# Mutations in a minibinder against a PspA/IM30 family protein

The target is a PspA/IM30 family protein, or possibly one domain of it.

Target sequence: MSILKKLFTAVRGGAREVGEAIVDANGIRIFEQEIADAQNALHKAKQSLTEVMAKEMQTKRKISALNDSIAEHEDYAGQALAKDNEALAMEIAEKIGDFETEKAEHEQVLAGFSNHIVALKQQVKEAEKSIKENQRQLTMVKTTESVQKATMAVNSTLNTNASSMTNARQSLERIKQRQQDRHDQLGAAKQLESATNGDDLKAKLAQAGIGEQNQKSSDILARIKAKQTN

Starting binder sequence: SMTIREELNEIFEERLEKLEEKYEEYLEELDELEREAEEDEDADEEDIERRAKKLQVKIEGARIRIRFVKHVHKLLSSALDQMLAVLQ

A model of the two together, with the target as the first chain:
């Protein structure tokens, strides 16, 4: 009674003692779909961000064209003044004023795009990070399910003679070792990704004994790429 | 015809509603199991413990999935709302 009461309290209190989610076979399939839907939504958000960035570039080009027009008409006004034609110079100055008004409107639009793009990139990056983290959790859950299936198959086989039991236990030990190796590899990959900084990643690869050959290969590839662009 | 914002809402809101319904179903099953443990003098404690641990997996899984869906939905909805305001 008190043991069961503690169990019910722990289940209602949340996953504090469990740390890792364990999901049954149906839950794994649904979680895969939930992650796929999130990836699709992220893809659509990235496409929309690309559209905003393209609009920013278009606005920059409009401002550049207006600057060229202003410079050209400033030259015209100077020529008109050099010929003592103040009426023409005033007319040109009015046109410059029109260009400057239009430019100021585009500059306001540009500032709006630029401010939003910084925030949007961060939000998209945070969503991408959350999706990747949950994808790793799903992989760990699928690996745990595979070990449980193998354990059940071994236990079914253990109704046989003693030599079959020895072989089955050796097989289970190999499966558990492969799961631990895969789990350690996923943990290392998470460490590499969480660094996100190229210098931090490079330092961690060197610590693992990977960077020596990869760095040489990267330098060689960069030289090859430079030759191809010429 | 349907905006990316409306598409996102349709996917995530429907999925979240179903997920929260399942979560509440699991909590009701846990309450019923607890009543069985308290009221049935002949209840097999090992069987009840096994069933409670199976529910625990479902409840914990649902909590993590709800948190994930809500978090991504909030982030991408906020981003898309800001993009739509800028693009007009």
């Amino acid at each position: 009674m008190s043991i069961l009461k503690k169990l019910f309290t722990a289940v209602r209190g949340g996953a504090r003692e469990v740390g890792e989610a364990i999901v049954d076979a149906n839950g794994i399939r649904i979680f895969e779909q939930e992650i796929a839907d999130a990836q699709n939504a992220l893809h659509k958000a990235k496409q929309s961000l690309t559209e905003v960035m393209a609009k920013e570039m278009q606005t920059k080009r409009k401002i550049s064209a207006l600057n060229d027009s202003i410079a050209e008409h400033e030259d015209y006004a100077g020529q008109a003044l050099a010929k003592d034609n103040e009426a023409l110079a005033m007319e040109i100055a009015e046109k410059i004023g029109d260009f400057e008004t239009e430019k100021a409107e585009h500059e306001q639009v540009l500032a709006g795009f630029s401010n939003h793009i910084v925030a949007l990139k961060q939000q998209v990056k945070e969503a991408e990070k959350s999706i990747k983290e949950n994808q790793r959790q799903l992989t760990m859950v699928k690996t745990t399910e595979s070990v449980q299936k193998a354990t059940m198959a071994v236990n079914s086989t253990l109704n046989t003679n003693a030599s079959s039991m020895t072989n089955a236990r050796q097989s289970l030990e190999r499966i558990k070792q492969r799961q631990q190796d895969r789990h350690d590899q996923l943990g290392a990959a998470k460490q590499l990704e969480s660094a996100t900084n190229g210098d931090d990643l490079k330092a961690k690869l060197a610590q693992a004994g990977i960077g020596e050959q990869n760095q040489k290969s990267s330098d060689i590839l960069a030289r090859i790429k430079a030759k191809q662009t010429n | 015809s349907m905006t990316i914002r409306e598409e996102l809402n349709e996917i995530f809101e429907e999925r979240l509603e179903k997920l929260e319904e399942k979560y509440e179903e699991y909590l009701e099953e846990l309450d019923e199991l607890e009543r069985e443990a308290e009221e049935d003098e002949d209840a097999d404690e090992e069987d009840i413990e096994r069933r409670a641990k199976k529910l625990q997996v479902k409840i914990e899984g649902a909590r993590i999935r709800i948190r994930f869906v809500k978090h991504v939905h909030k982030l991408l909805s906020s981003a898309l709302d800001q993009m739509l305001a800028v693009l007009q």

All structures here are computer models, and effects on binding are predicted from their interfaces rather than measured.

(1) The I11V, R65L, M83D mutant should bind far less tightly than the starting design. No reliable complex is modelled. Originally, binder I11 touches target D37, binder R65 forms a salt bridge with target E34, and binder M83 lies among target S48, L49, V52 and L120. Breaking an ion pair and putting a charge in a largely nonpolar site could both be costly.

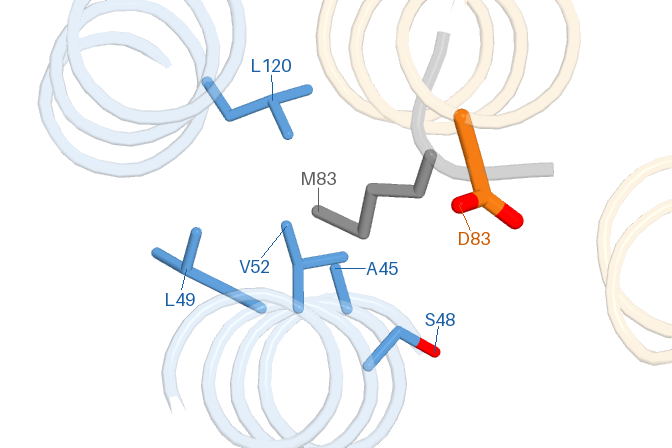
M83D, overlaid on the earlier pose near target S48, L49, V52 and L120, with the old side chain gray, the new one orange and target residues blue. Throughout, dashed lines are the polar contacts of just the one model drawn; the text goes by what most predictions agree on, which may be fewer bonds.

(2) For R15I, the prediction is poorer binding. Binder R15, in the first helix, rests against target Q33 and E34 and pairs with D37. Isoleucine touches target E34 and D37 but cannot form a salt bridge, and binder I11 also loses contact. This acidic patch appears to prefer a positive partner.

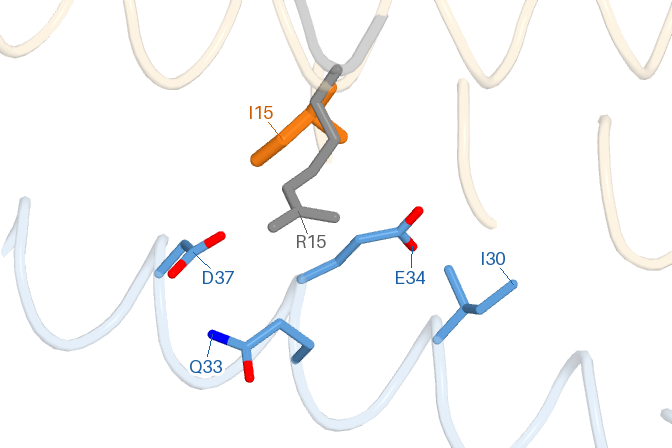
R15I beside target Q33, E34 and D37.

(3) With R15E, E60H and F68Y, interaction with the target is expected to be strongly disfavored. The complex has no dependable model. Glutamate at binder position 15 would face like charges, while tyrosine adds a hydroxyl where binder F68 nestles among target F31, I35, A38, I131 and N134. Binder E60 only grazes target G14. The separate effects are unknown.

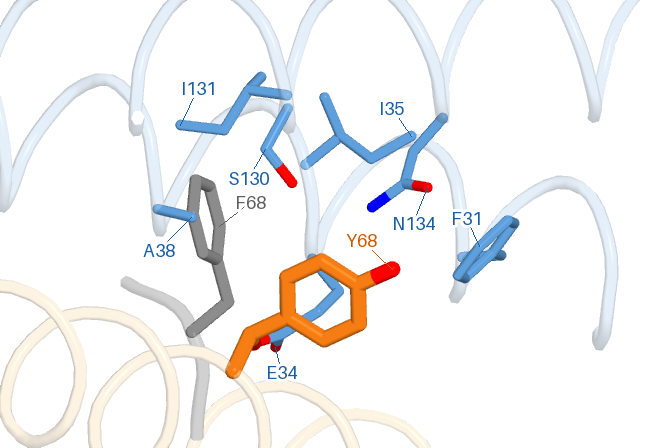
F68Y among target F31, I35, A38, I131 and N134.

(4) The E60M, L76F mutant should bind much more weakly than the starting design, which remains the best design so far. Binder L76, in the second helix, fits against target A41, L42 and A127. An aromatic ring may be too bulky there, but without a trustworthy pose, E60M cannot be excluded as the cause.

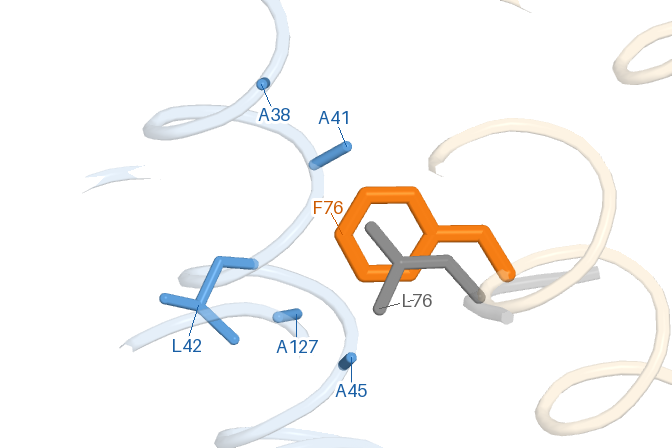
L76F near target A41, L42 and A127.

(5) The forecast for E7Q, R15Y and E34N is much poorer binding. Each removes a charge used in a salt bridge: binder E7 with target K44, binder R15 with target D37, and binder E34 with target R12. No convincing pose emerges, consistent with these pairs collectively helping to position the first helix.

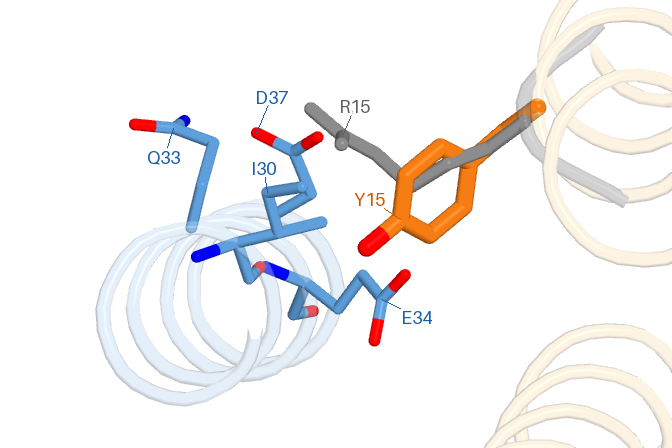
R15Y, overlaid on the earlier pose beside target Q33, E34 and D37.

(6) With R63W alone, association is predicted to be heavily disfavored. Binder R63 donates hydrogen bonds to the backbone of target V11 and R12. The rigid, bulky tryptophan probably cannot reproduce this arrangement, and the mutant yields no reliable pose.

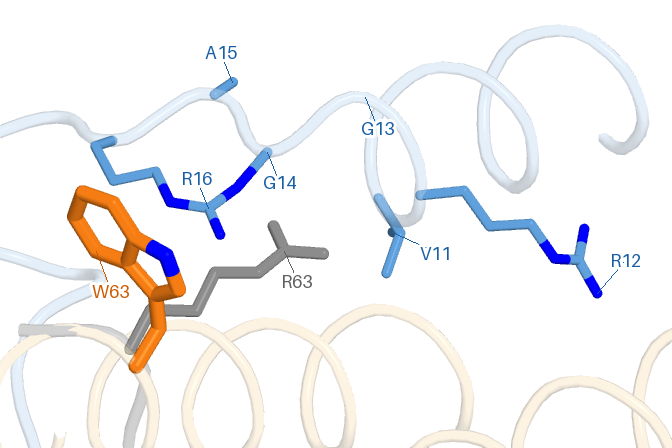
R63W beside target V11, R12 and G13.

(7) The K53V mutant should bind less tightly than the best design so far. Binder K53 leans on target L7, which the shorter valine scarcely reaches, and a new contact between binder I4 and target K44 evidently does not compensate. Lysine's long hydrocarbon stem may be what serves here.

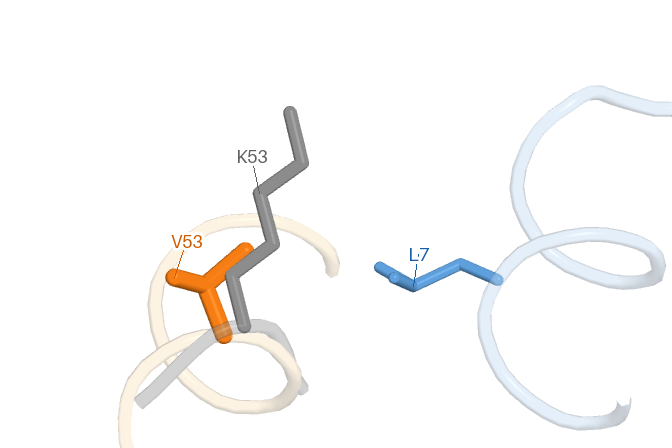
K53V next to target L7.

(8) For I11Y with E34Y, the computed result is far poorer binding. Binder I11 originally meets target D37, while binder E34 lies against target F8 and pairs with R12. Tyrosines add bulk at both sites and remove that ion pair, though no credible pose is available to show which matters.

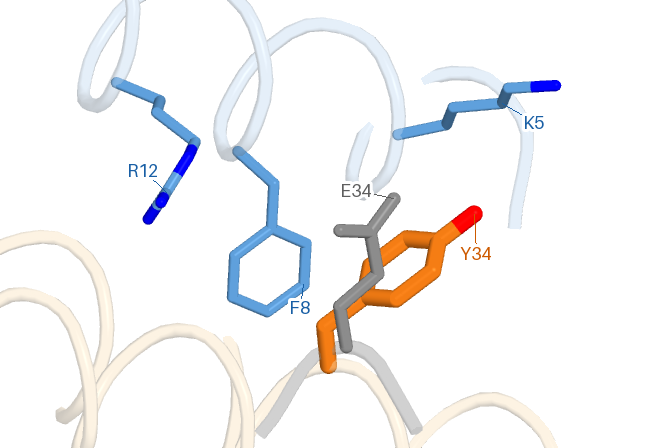
E34Y near target F8 and R12.

(9) Under E60S and L76V, interaction is expected to be disfavored. Binder S60 makes no lasting contact. Binder V76 keeps target A41 but loses L42 and A127, and binder M83 loses target L49 and L120, despite new packing by binder I64 and V72. Leucine may be the best fit at position 76, although neither replacement is tested alone.

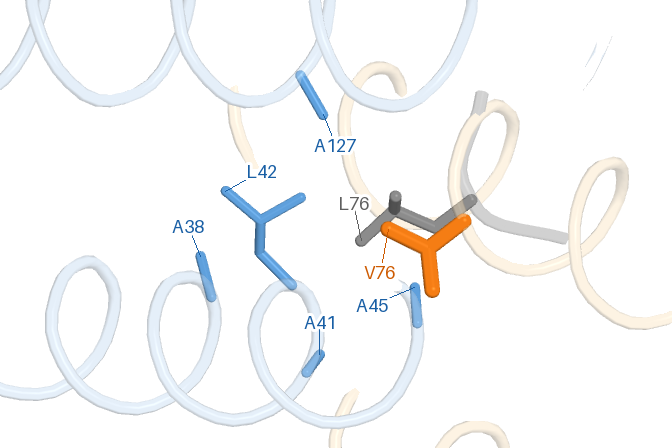
L76V near target A41, L42 and A127.

(10) The E60D mutant should bind more tightly than the starting design. Where binder E60 only brushes target G14, aspartate hydrogen-bonds to the backbone of target A15 and I22 and touches A21. The shorter arm seems to place its carboxylate better against this loop region, even as binder R63 loses its bond to target V11. This becomes the best design so far.

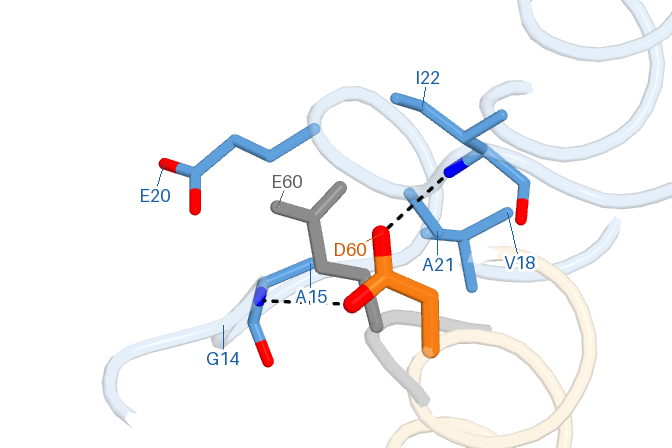
E60D beside target G14, A15, A21 and I22.

(11) Adding L33F, V57A and L80I gives much poorer predicted binding. Binder position 33 still touches target F8, and position 80 remains peripheral. Binder A57 meets target I22 in place of valine's V23 and D24, while binder E45, K53 and Q56 lose contacts. This suggests looser packing toward the target's N-terminus, with no single mutation clearly responsible.

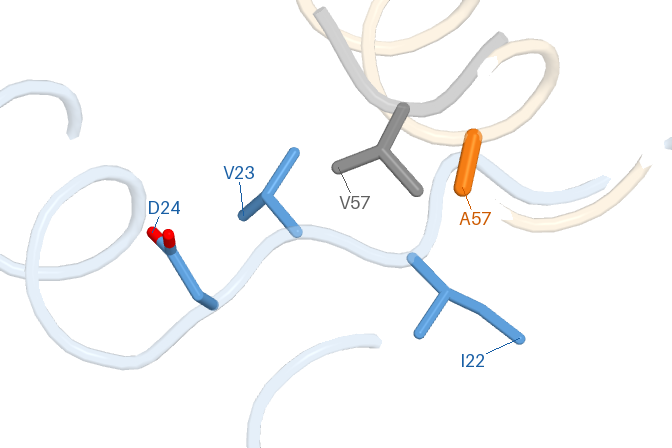
V57A beside target I22, V23 and D24.

(12) With L33F, R65Q and F68L, interaction is computed to be strongly disfavored, and no pose is dependable. Glutamine cannot keep binder R65's salt bridge to target E34, and leucine probably underfills binder F68's site around target F31, I35 and I131. L33F, facing target F8, recurs from the previous mutant and may also contribute.

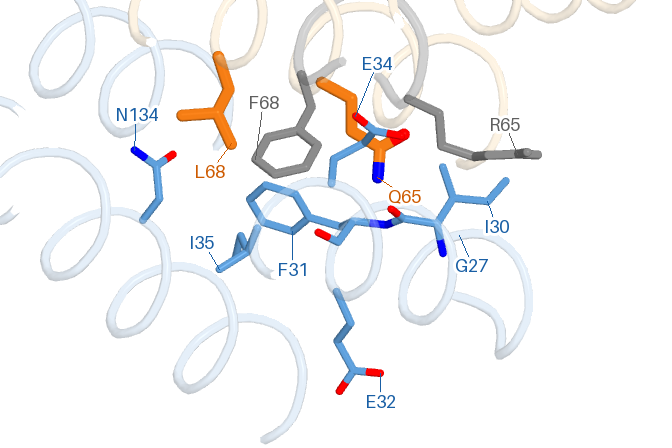
F68L and R65Q near target F31, E34, I35 and N134.

(13) The E49I, Q56N, V86L mutant should bind more tightly than the best design so far. Binder I49 covers target L4 as well as L7, and binder L86 adds target V52 to F113 and H116. Binder N56 keeps target V11 and trades I22 for R16. Broader nonpolar packing plausibly explains the gain, which comes although binder D60 loses its backbone hydrogen bonds and binder K53 leaves target L7. All three mutations are carried forward.

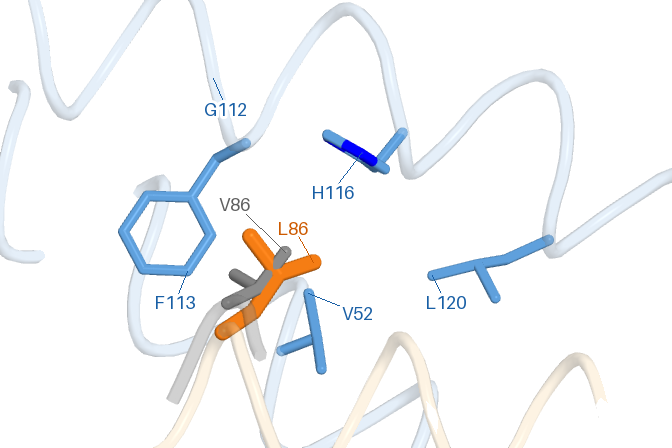
V86L among target V52, F113 and H116.

(14) For H71K with Q82I, the prediction is improved binding. Binder H71 hardly reaches target S130, whereas lysine lies along S130 and E126, whose negative charge may attract it. Binder I82 gives up glutamine's hydrogen bond to target Q123 but packs against H116 as well as L120. Either mutation could supply the gain, and both are kept.

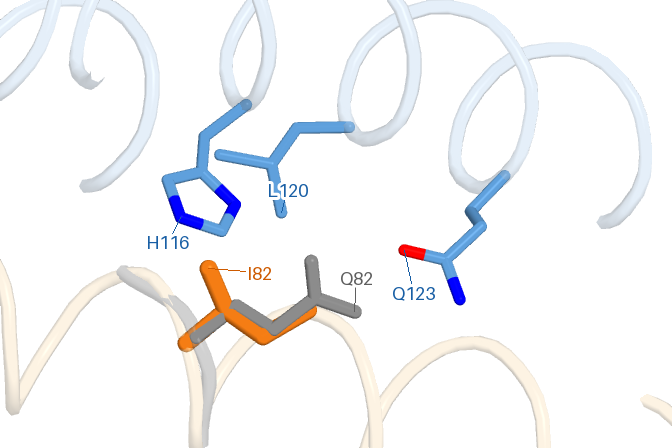
Q82I near target H116, L120 and Q123.

(15) Under E46D, interaction is expected to be essentially unaffected. Neither acid at binder position 46 makes a persistent target contact, so shortening it plausibly matters little. The mutation is not kept.

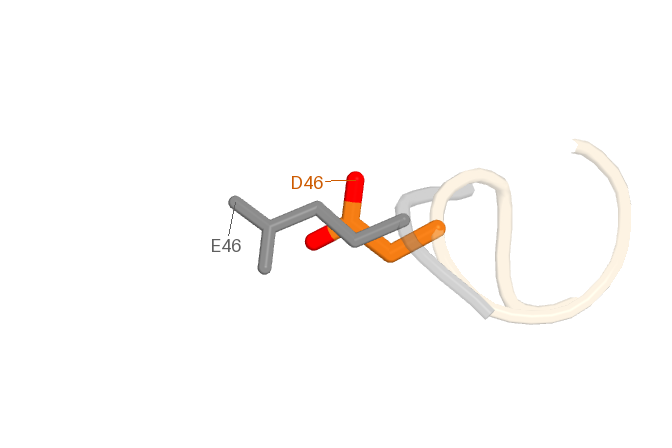
E46D, with no target residue close enough to be drawn.

(16) The E46D, K58L, I64V mutant should bind about as well as the best design so far. Binder position 46 stays out of contact, position 58 loses a glancing touch on target D24, and position 64 still skims target N134 and Q137. These marginal sites seem tolerant, and none of the mutations is adopted.

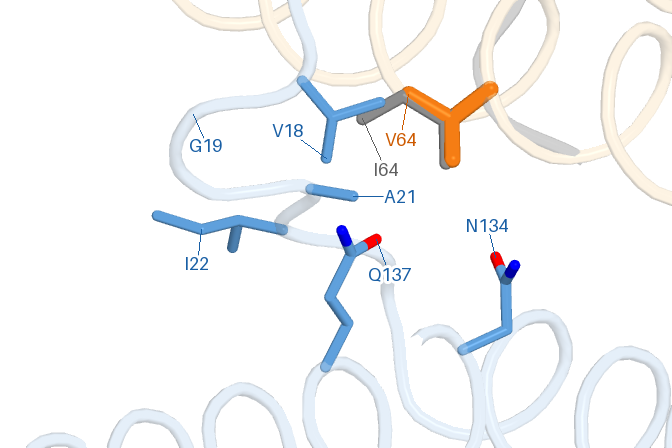
I64V near target I22, N134 and Q137.

(17) The outlook for E45F, D60L and L86W is far poorer predicted binding. Binder F45 retains target L4, binder L60 packs against target G14 and R16 where aspartate barely met the loop, and binder W86 adds target G112 and a hydrogen bond to H116. The contacts do not explain the decline; more of them need not mean a better fit.

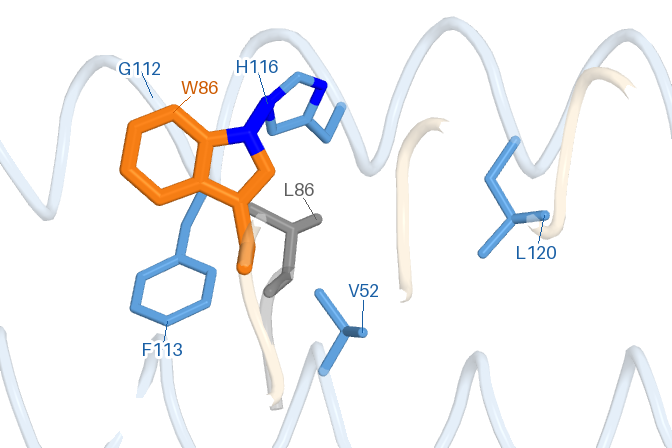
L86W near target G112, F113 and H116.

The best design overall is mutant 14, carrying E49I, Q56N, E60D, H71K, Q82I and V86L. It is predicted to bind far better than the starting design, with a confidently modelled interface.

Final binder sequence: SMTIREELNEIFEERLEKLEEKYEEYLEELDELEREAEEDEDADEEDIIRRAKKLNVKIDGARIRIRFVKKVHKLLSSALDIMLALLQ

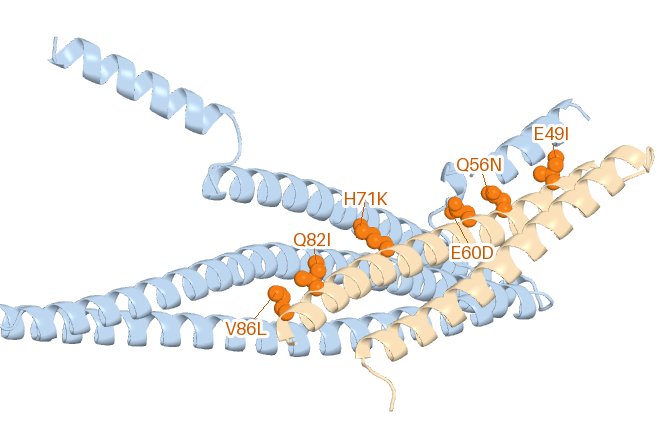
The final complex, with the target pale blue, the binder pale orange and the mutated side chains as orange spheres.

The predictions favor nonpolar packing along the binder's second helix. Binder I49 covers target L4 and L7, F68 occupies the site around target F31, I35 and I131, and L76 meets target A41, L42 and A127. Binder I82, M83, L86 and L87 cover the surface containing target L49, V52, F113 and L120. In the first helix, binder L30 and L33 rest on target F8.

They also favor keeping complementary charges: binder E7 for target K44, R15 for target D37, D31 and E34 for target R12, and R65 for target E34. Single mutations support binder R15, K53, R63 and D60 over the alternatives tested alone, although the last three have no firm contact in the final model. Binder K71, near target E126, is supported only together with I82.

The models argue against removing salt bridges, placing an acid at binder position 83, resizing positions 68 or 76, and introducing large aromatics at positions 11, 34, 63 or 86. Most of these warnings come from combined mutations and remain provisional.